A tryptophan sat at the tip of a strand, right beside a loop, on the target of this design run: an archaeal OB domain-containing protein, or possibly one domain of it. Other aromatic rings and several arginines surrounded it, and the binder facing them was a nanobody of 122 residues.

Target sequence: MKAKDLRAESKVDSIELTVTSKGEVREFSSRSGAVGKVCDCKVKDADGDELQVTLWNEEIERVQANDRIRISNGWVREWRGNLQVSAGRYGRLEVLK

Starting nanobody: QVQLQESGGGLVQAGGSLRLSCAASGNFIRDRPVGWYRQAPGKERELVAGITSGGRTDYADSVKGRFTISRDNAKNTVYLQMNSLKPEDTAVYYCAVALFTLPDGDEIYAYWGQGTQVTVSS

Predicted starting complex, target first:
Amino acid sequence: MKAKDLRAESKVDSIELTVTSKGEVREFSSRSGAVGKVCDCKVKDADGDELQVTLWNEEIERVQANDRIRISNGWVREWRGNLQVSAGRYGRLEVLK
Amino acid sequence: QVQLQESGGGLVQAGGSLRLSCAASGNFIRDRPVGWYRQAPGKERELVAGITSGGRTDYADSVKGRFTISRDNAKNTVYLQMNSLKPEDTAVYYCAVALFTLPDGDEIYAYWGQGTQVTVSS
């Protein structure tokens, strides 16, 4: 899938992205009581379309700027015209070679 | 960059009331889930009230019936009305905005204000 195919509030089966920059690491608390760390990253797809990816906990250390990644079974949110994708609890983030 | 600012804290006698406010620059808070957390010294931060993007509210049992969370979209502000305050309500209160909502509805709060102190004297 490409960024142009994504819809807010929907699942993404598989998308490949290149990380352009990592944002600030933030602590989170979930409504269900989980705690941990998150980091928003700026990314782009092969067409150069920009979006954001949320990295969770150990994913933060696995992913660096300029890495190619794949998110499978991810979830899409939109905020102020910007798409945000996360693997979340049930998806998978892989760093590609 | 998100800038959240809490206000309305202070010292109040037991049985009294306070209204906390949480504002962000621009329209950041609009259409995002917001929660109020509190943290007393030596305790873990706990969620006391939440409001969804659609306006549904929920509360911790310890504050249900006494605290009310509300949103004013015209002012881009979220409030926590705290009535019938007790000494055990003494804490730093934090406004938190969700970064992401998971498919199961779990809200991930990752944008935090600096906190406002509420002290309830006996």

All structures were predicted, and every effect on binding was computed from those models rather than measured. Numbering runs sequentially along each chain and follows no antibody scheme.

The nanobody's CDR3 loop made most of the starting contacts, while CDR1 leaned on that tryptophan, the target's Trp79. A script made replacements in the binder, and each variant was compared with the baseline, the best design up to that point.

Consider Asp58Tyr in CDR2, which was predicted to improve binding. The aspartate had formed a salt bridge with the target's Arg31, and the tyrosine packed against that arginine instead. Aromatic rings pair well with arginine's flat, charged end, and the binder's Glu107 already offered it a salt bridge, so a second acid may have been worth less than a ring. This variant became the baseline.

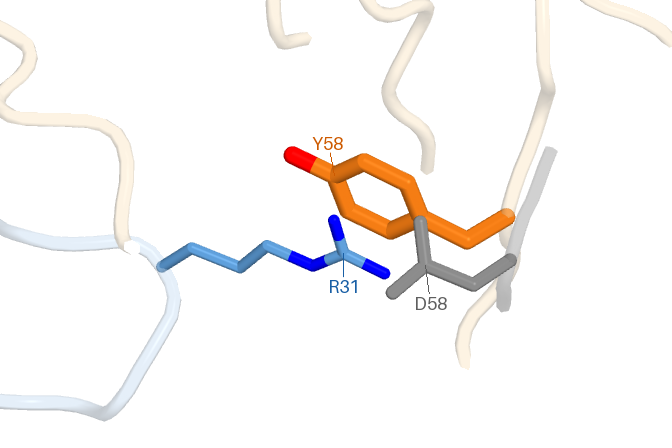
Asp58Tyr beside the target's Arg31, with the old side chain gray, the new one orange and target residues blue. The close-ups each come from a single predicted structure, whose polar contacts are dashed; only those that persist from model to model count as bonds in the text.

Here Phe28Trp in CDR1 and Ala110Leu in CDR3 together lowered predicted binding sharply. The binder's phenylalanine had rested on the target's Trp79, which the tryptophan only grazed. Position 110 left the target's Arg26 for its Phe28 and Val38, while the binder's Leu99 shifted from the target's Val38, Asp40 and Thr54 to Trp79. Crowding was plausible, but neither replacement could be blamed alone.

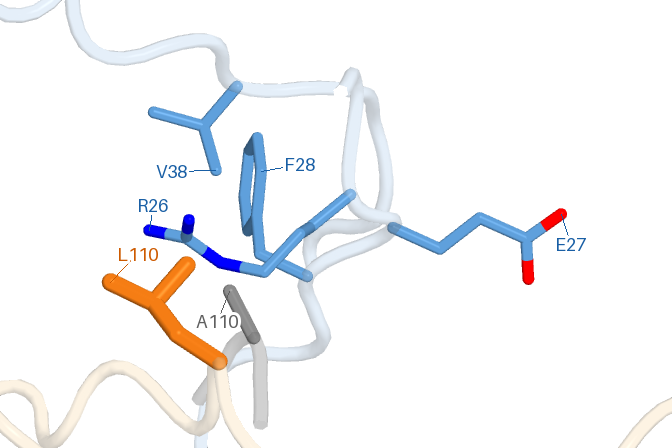
Ala110Leu with the target's Arg26, Glu27, Phe28 and Val38.

Next came Arg32Tyr in CDR1, and the modelled affinity fell relative to the baseline. Both side chains packed against the target's Trp79, but the binder's Leu99 again abandoned the target's Val38, Asp40 and Thr54. That shift, or losing a positive charge beside an aromatic ring, may have been the cost.

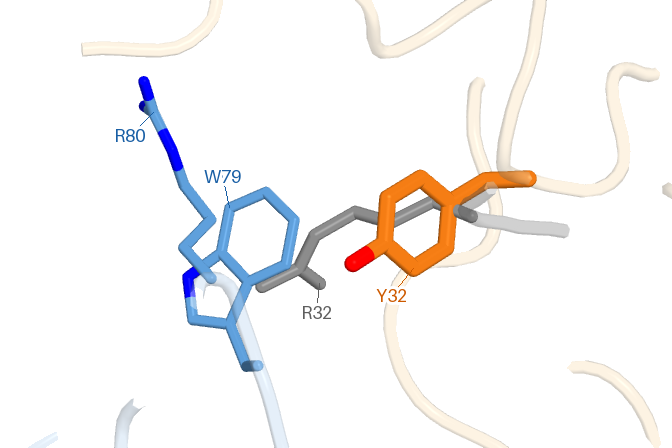
Arg32Tyr near the target's Trp79 and Arg80.

Given Asp106Glu in CDR3, the variant was expected to fall short of the baseline. The aspartate had hydrogen-bonded to the target's Ser30 and Ser32 and to the backbone of Arg31 and Ser32, and had formed a salt bridge with Arg89. Glutamate kept the serine bonds but lost the Arg31 bond and the salt bridge, suggesting that the longer acid fitted this loop less neatly.

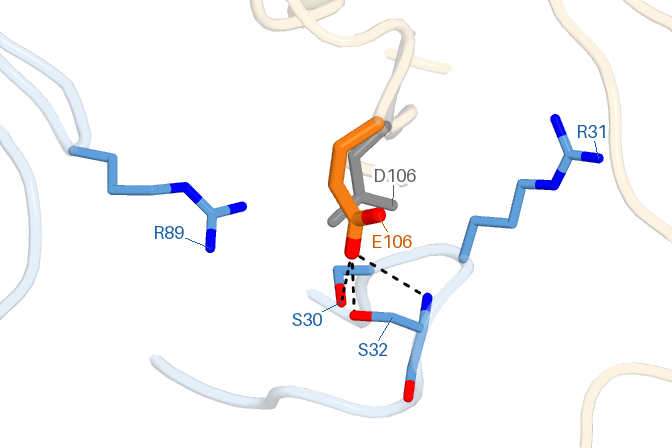
Asp106Glu among the target's Ser30, Arg31, Ser32 and Arg89.

Thr101Ser in CDR3 produced looser predicted binding. Threonine had packed against the target's Arg77, whereas serine held it only through a backbone hydrogen bond. The missing methyl group had probably supplied useful contact.

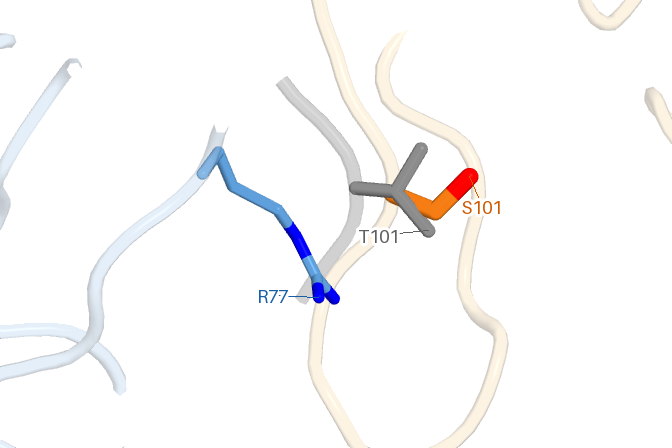
Thr101Ser next to the target's Arg77.

For Arg30Met in CDR1 combined with Thr101Val, the computed verdict was a gain. Position 30 stayed peripheral, brushing the target's Trp79 before and its Arg80 afterward. Valine kept threonine's packing on the target's Arg77, added a backbone hydrogen bond to it and reached Trp79. The binder's Pro33 also settled onto Trp79 and its Asp31 bonded to the target's Arg80 backbone, although its Tyr109 left the target's Arg31.

A nonpolar branch plausibly suited position 101, but shedding an arginine near a positively charged surface could also have helped, so the credit could not be divided. Both replacements entered the baseline.

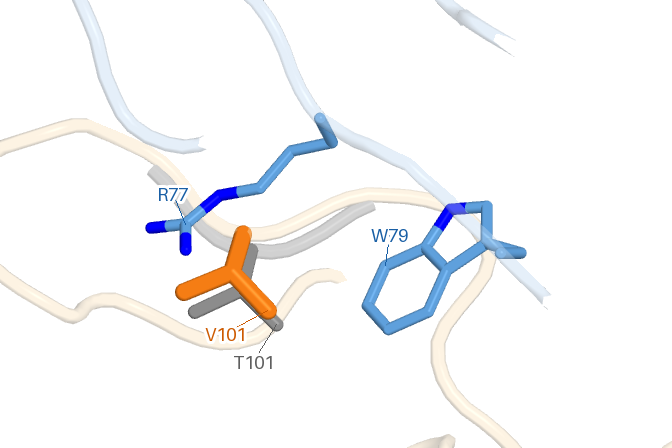
Thr101Val with the target's Arg77 and Trp79.

Consider Pro33Leu in CDR1, which greatly worsened binding in the prediction. Proline had lain against the target's Trp79, but leucine found no stable partner. The binder's Asp31 lost its bond to the target's Arg80, and Leu99 lost some packing. Proline's compact, rigid ring may have both fitted the tryptophan and held the loop in shape.

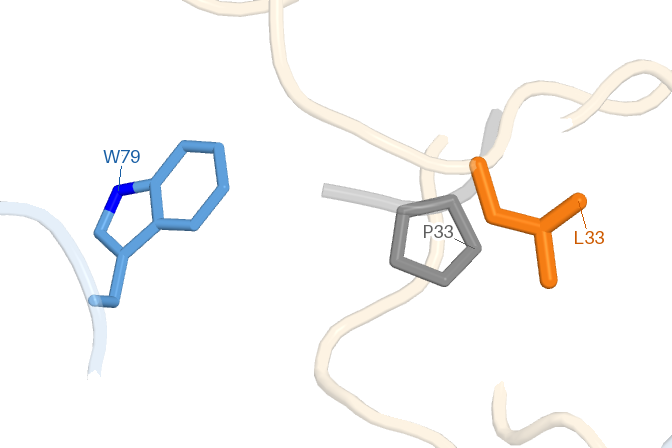
Pro33Leu near the target's Trp79.

Here Asp106Glu, tried again on the updated baseline, kept predicted binding about steady. Glutamate still lost the bond to the target's Arg31 backbone, but this time it retained the Arg89 salt bridge along with the serine bonds. That difference might explain the milder outcome. Aspartate stayed.

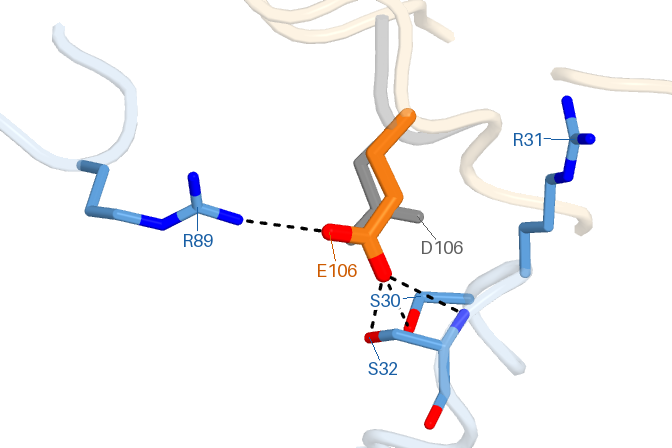
Asp106Glu with the target's Ser30, Arg31, Ser32 and Arg89.

With Leu99Arg in CDR3, the modelled affinity dropped far below the baseline. Leucine had packed against the target's Val38, Asp40 and Thr54, and its backbone had bonded to Trp79 and Gln84. Arginine formed a salt bridge with Asp40, bonded to Gln84 and lay against Trp79, from which the binder's Asp31 and Pro33 withdrew. The new charge pair apparently could not repay the lost packing and the disturbance to CDR1.

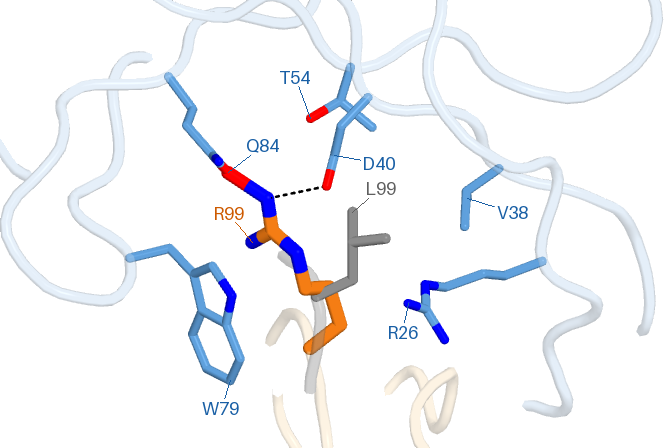
Leu99Arg among the target's Arg26, Val38, Asp40, Thr54, Trp79 and Gln84.

Given Val101Tyr and Tyr109Arg, both in CDR3, the variant was expected to fall far short of the baseline. Valine had contacted the target's Arg77 and Trp79, and Tyr109 had paired its backbone with the target's Ser29. The variant could not be placed reliably on the target, so there were no new contacts to explain the loss or assign it to either replacement.

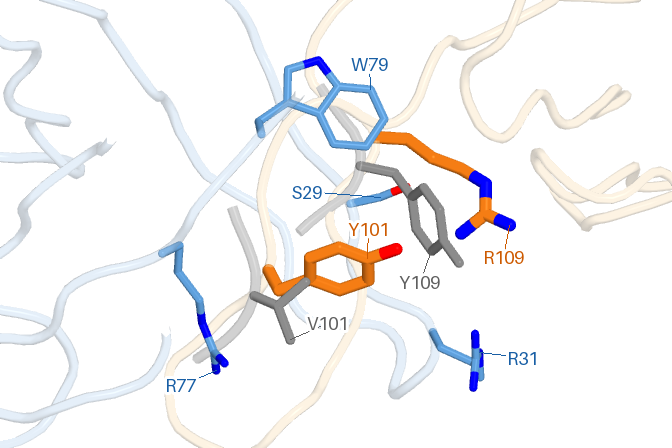
Val101Tyr and Tyr109Arg with the target's Ser29, Arg31, Arg77 and Trp79.

Phe100Tyr in CDR3 gave weaker predicted binding. Phenylalanine had nestled among the target's Trp56, Trp75, Arg77, Gln84 and Ser86. Tyrosine added hydrogen bonds to Ser86 and the Trp75 backbone but no longer packed on Trp75, and the binder's Asp31 lost hold of the target's Trp79 and Arg80. A buried hydroxyl must give up its water and find room, and the new bonds may not have covered that price.

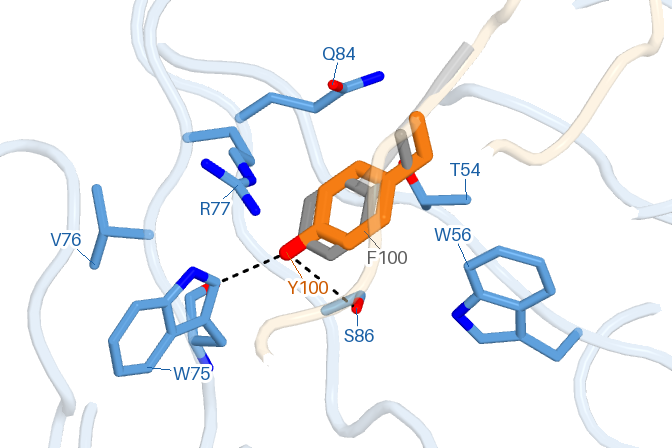
Phe100Tyr among the target's Trp56, Trp75, Arg77, Gln84 and Ser86.

For Ile108Thr in CDR3, the computed verdict was a heavy loss. Both residues touched the target's Phe28 and Trp56, but the smaller, more polar threonine probably covered those rings less well. Contacts also vanished farther away, including the binder's Pro33 on the target's Trp79.

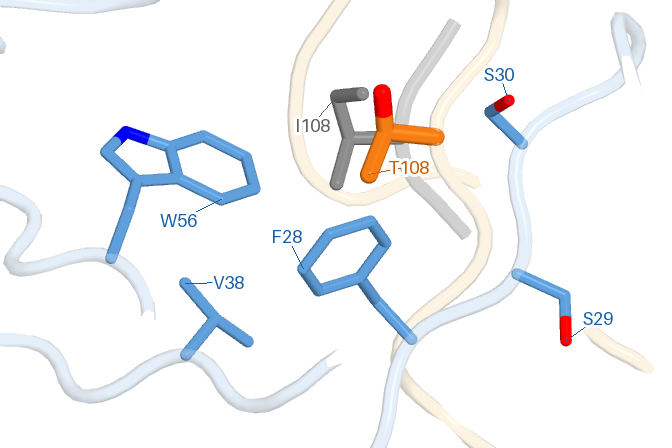
Ile108Thr with the target's Phe28, Ser30, Val38 and Trp56.

Consider Tyr111Arg in CDR3, which was predicted to worsen binding severely. Tyrosine had packed against the target's Arg26, and the replacement put a positive charge close to that arginine. Repulsion was the likely problem, and the binder's Asp31 and Pro33 also came away from the target's Trp79.

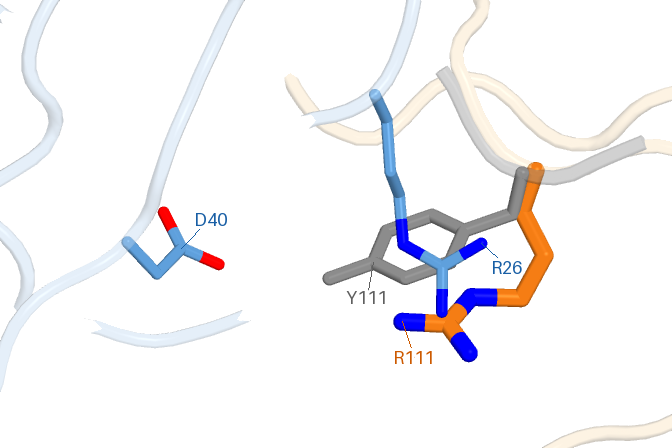
Tyr111Arg near the target's Arg26 and Asp40.

Here Leu99Ile raised predicted binding. Isoleucine kept leucine's packing on the target's Val38 and Asp40 and the backbone bond to Gln84, but gave up the Thr54 contact and the bond to Trp79. The contacts alone did not explain the gain, though branching closer to the backbone might have steadied the loop. Isoleucine joined the baseline.

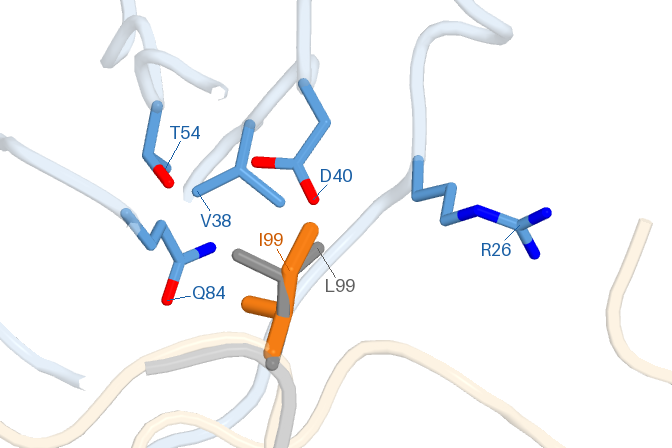
Leu99Ile among the target's Arg26, Val38, Asp40, Thr54 and Gln84.

Then came Val101Pro, and the modelled affinity fell steeply relative to the baseline. Proline preserved the backbone bond to the target's Arg77 but lost valine's packing on Arg77 and Trp79. In CDR1, Asn27 and Asp31 let go of the target's Arg80, and Pro33 left Trp79. As with serine, the backbone bond seemed insufficient without side-chain packing.

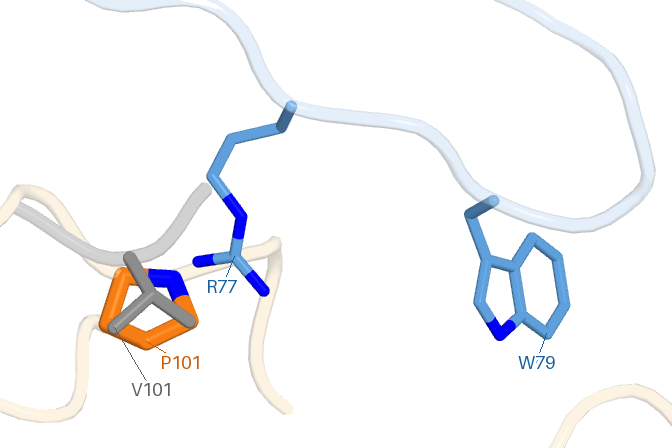
Val101Pro with the target's Arg77 and Trp79.

Given Tyr109Ala, the variant was expected to bind less well than the baseline. Both residues made the same backbone hydrogen bond with the target's Ser29, so direct contacts offered no explanation. The ring may have supported the shape of CDR3.

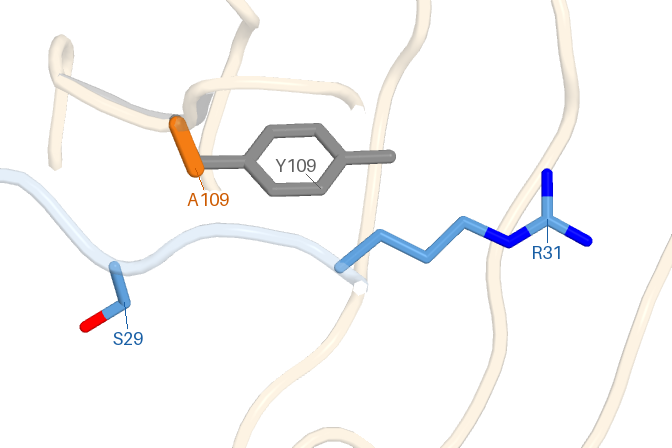
Tyr109Ala near the target's Ser29 and Arg31.

The best design overall carried Arg30Met, Asp58Tyr, Leu99Ile and Thr101Val. It was predicted to bind far better than the starting nanobody, with a confidently modelled interface.

Its sequence: QVQLQESGGGLVQAGGSLRLSCAASGNFIMDRPVGWYRQAPGKERELVAGITSGGRTYYADSVKGRFTISRDNAKNTVYLQMNSLKPEDTAVYYCAVAIFVLPDGDEIYAYWGQGTQVTVSS

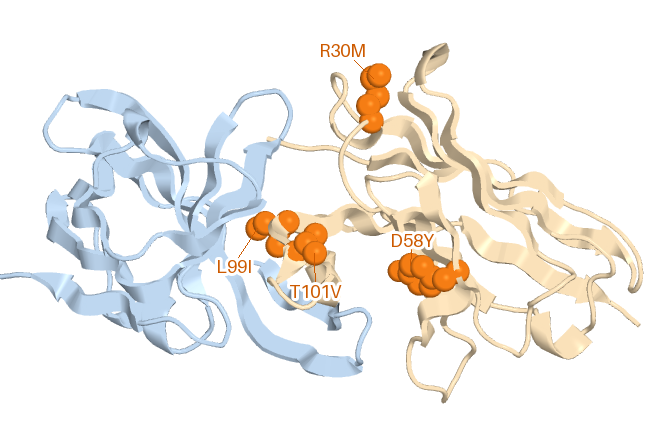
The final complex, with the target pale blue, the binder pale orange and the side chains that differ from the start as orange spheres.

For this target, the predictions favored a nonpolar CDR3 core: isoleucine at binder position 99 against the target's Val38 and Asp40, phenylalanine at 100 between Trp56 and Trp75, valine at 101 against Arg77 and Trp79, and isoleucine at 108 over Phe28 and Trp56. They also favored keeping the binder's Asp31, Arg32 and Pro33 against the target's Trp79, since several losses coincided with CDR1 slipping away.

Around that core, the models preferred tyrosines at binder positions 58 and 111, facing the target's Arg31 and Arg26, and tyrosine over alanine at 109. Aspartate at 106 was the safer acid for the target's serine-bearing loop and Arg89, while the untested Asp104 and Glu107 supplied further salt bridges. The predictions argued against arginine at 99 or 111, a hydroxyl at 100 or 108, and serine or proline at 101. A new hydrogen bond or salt bridge was generally a poor trade when it came at the expense of existing packing.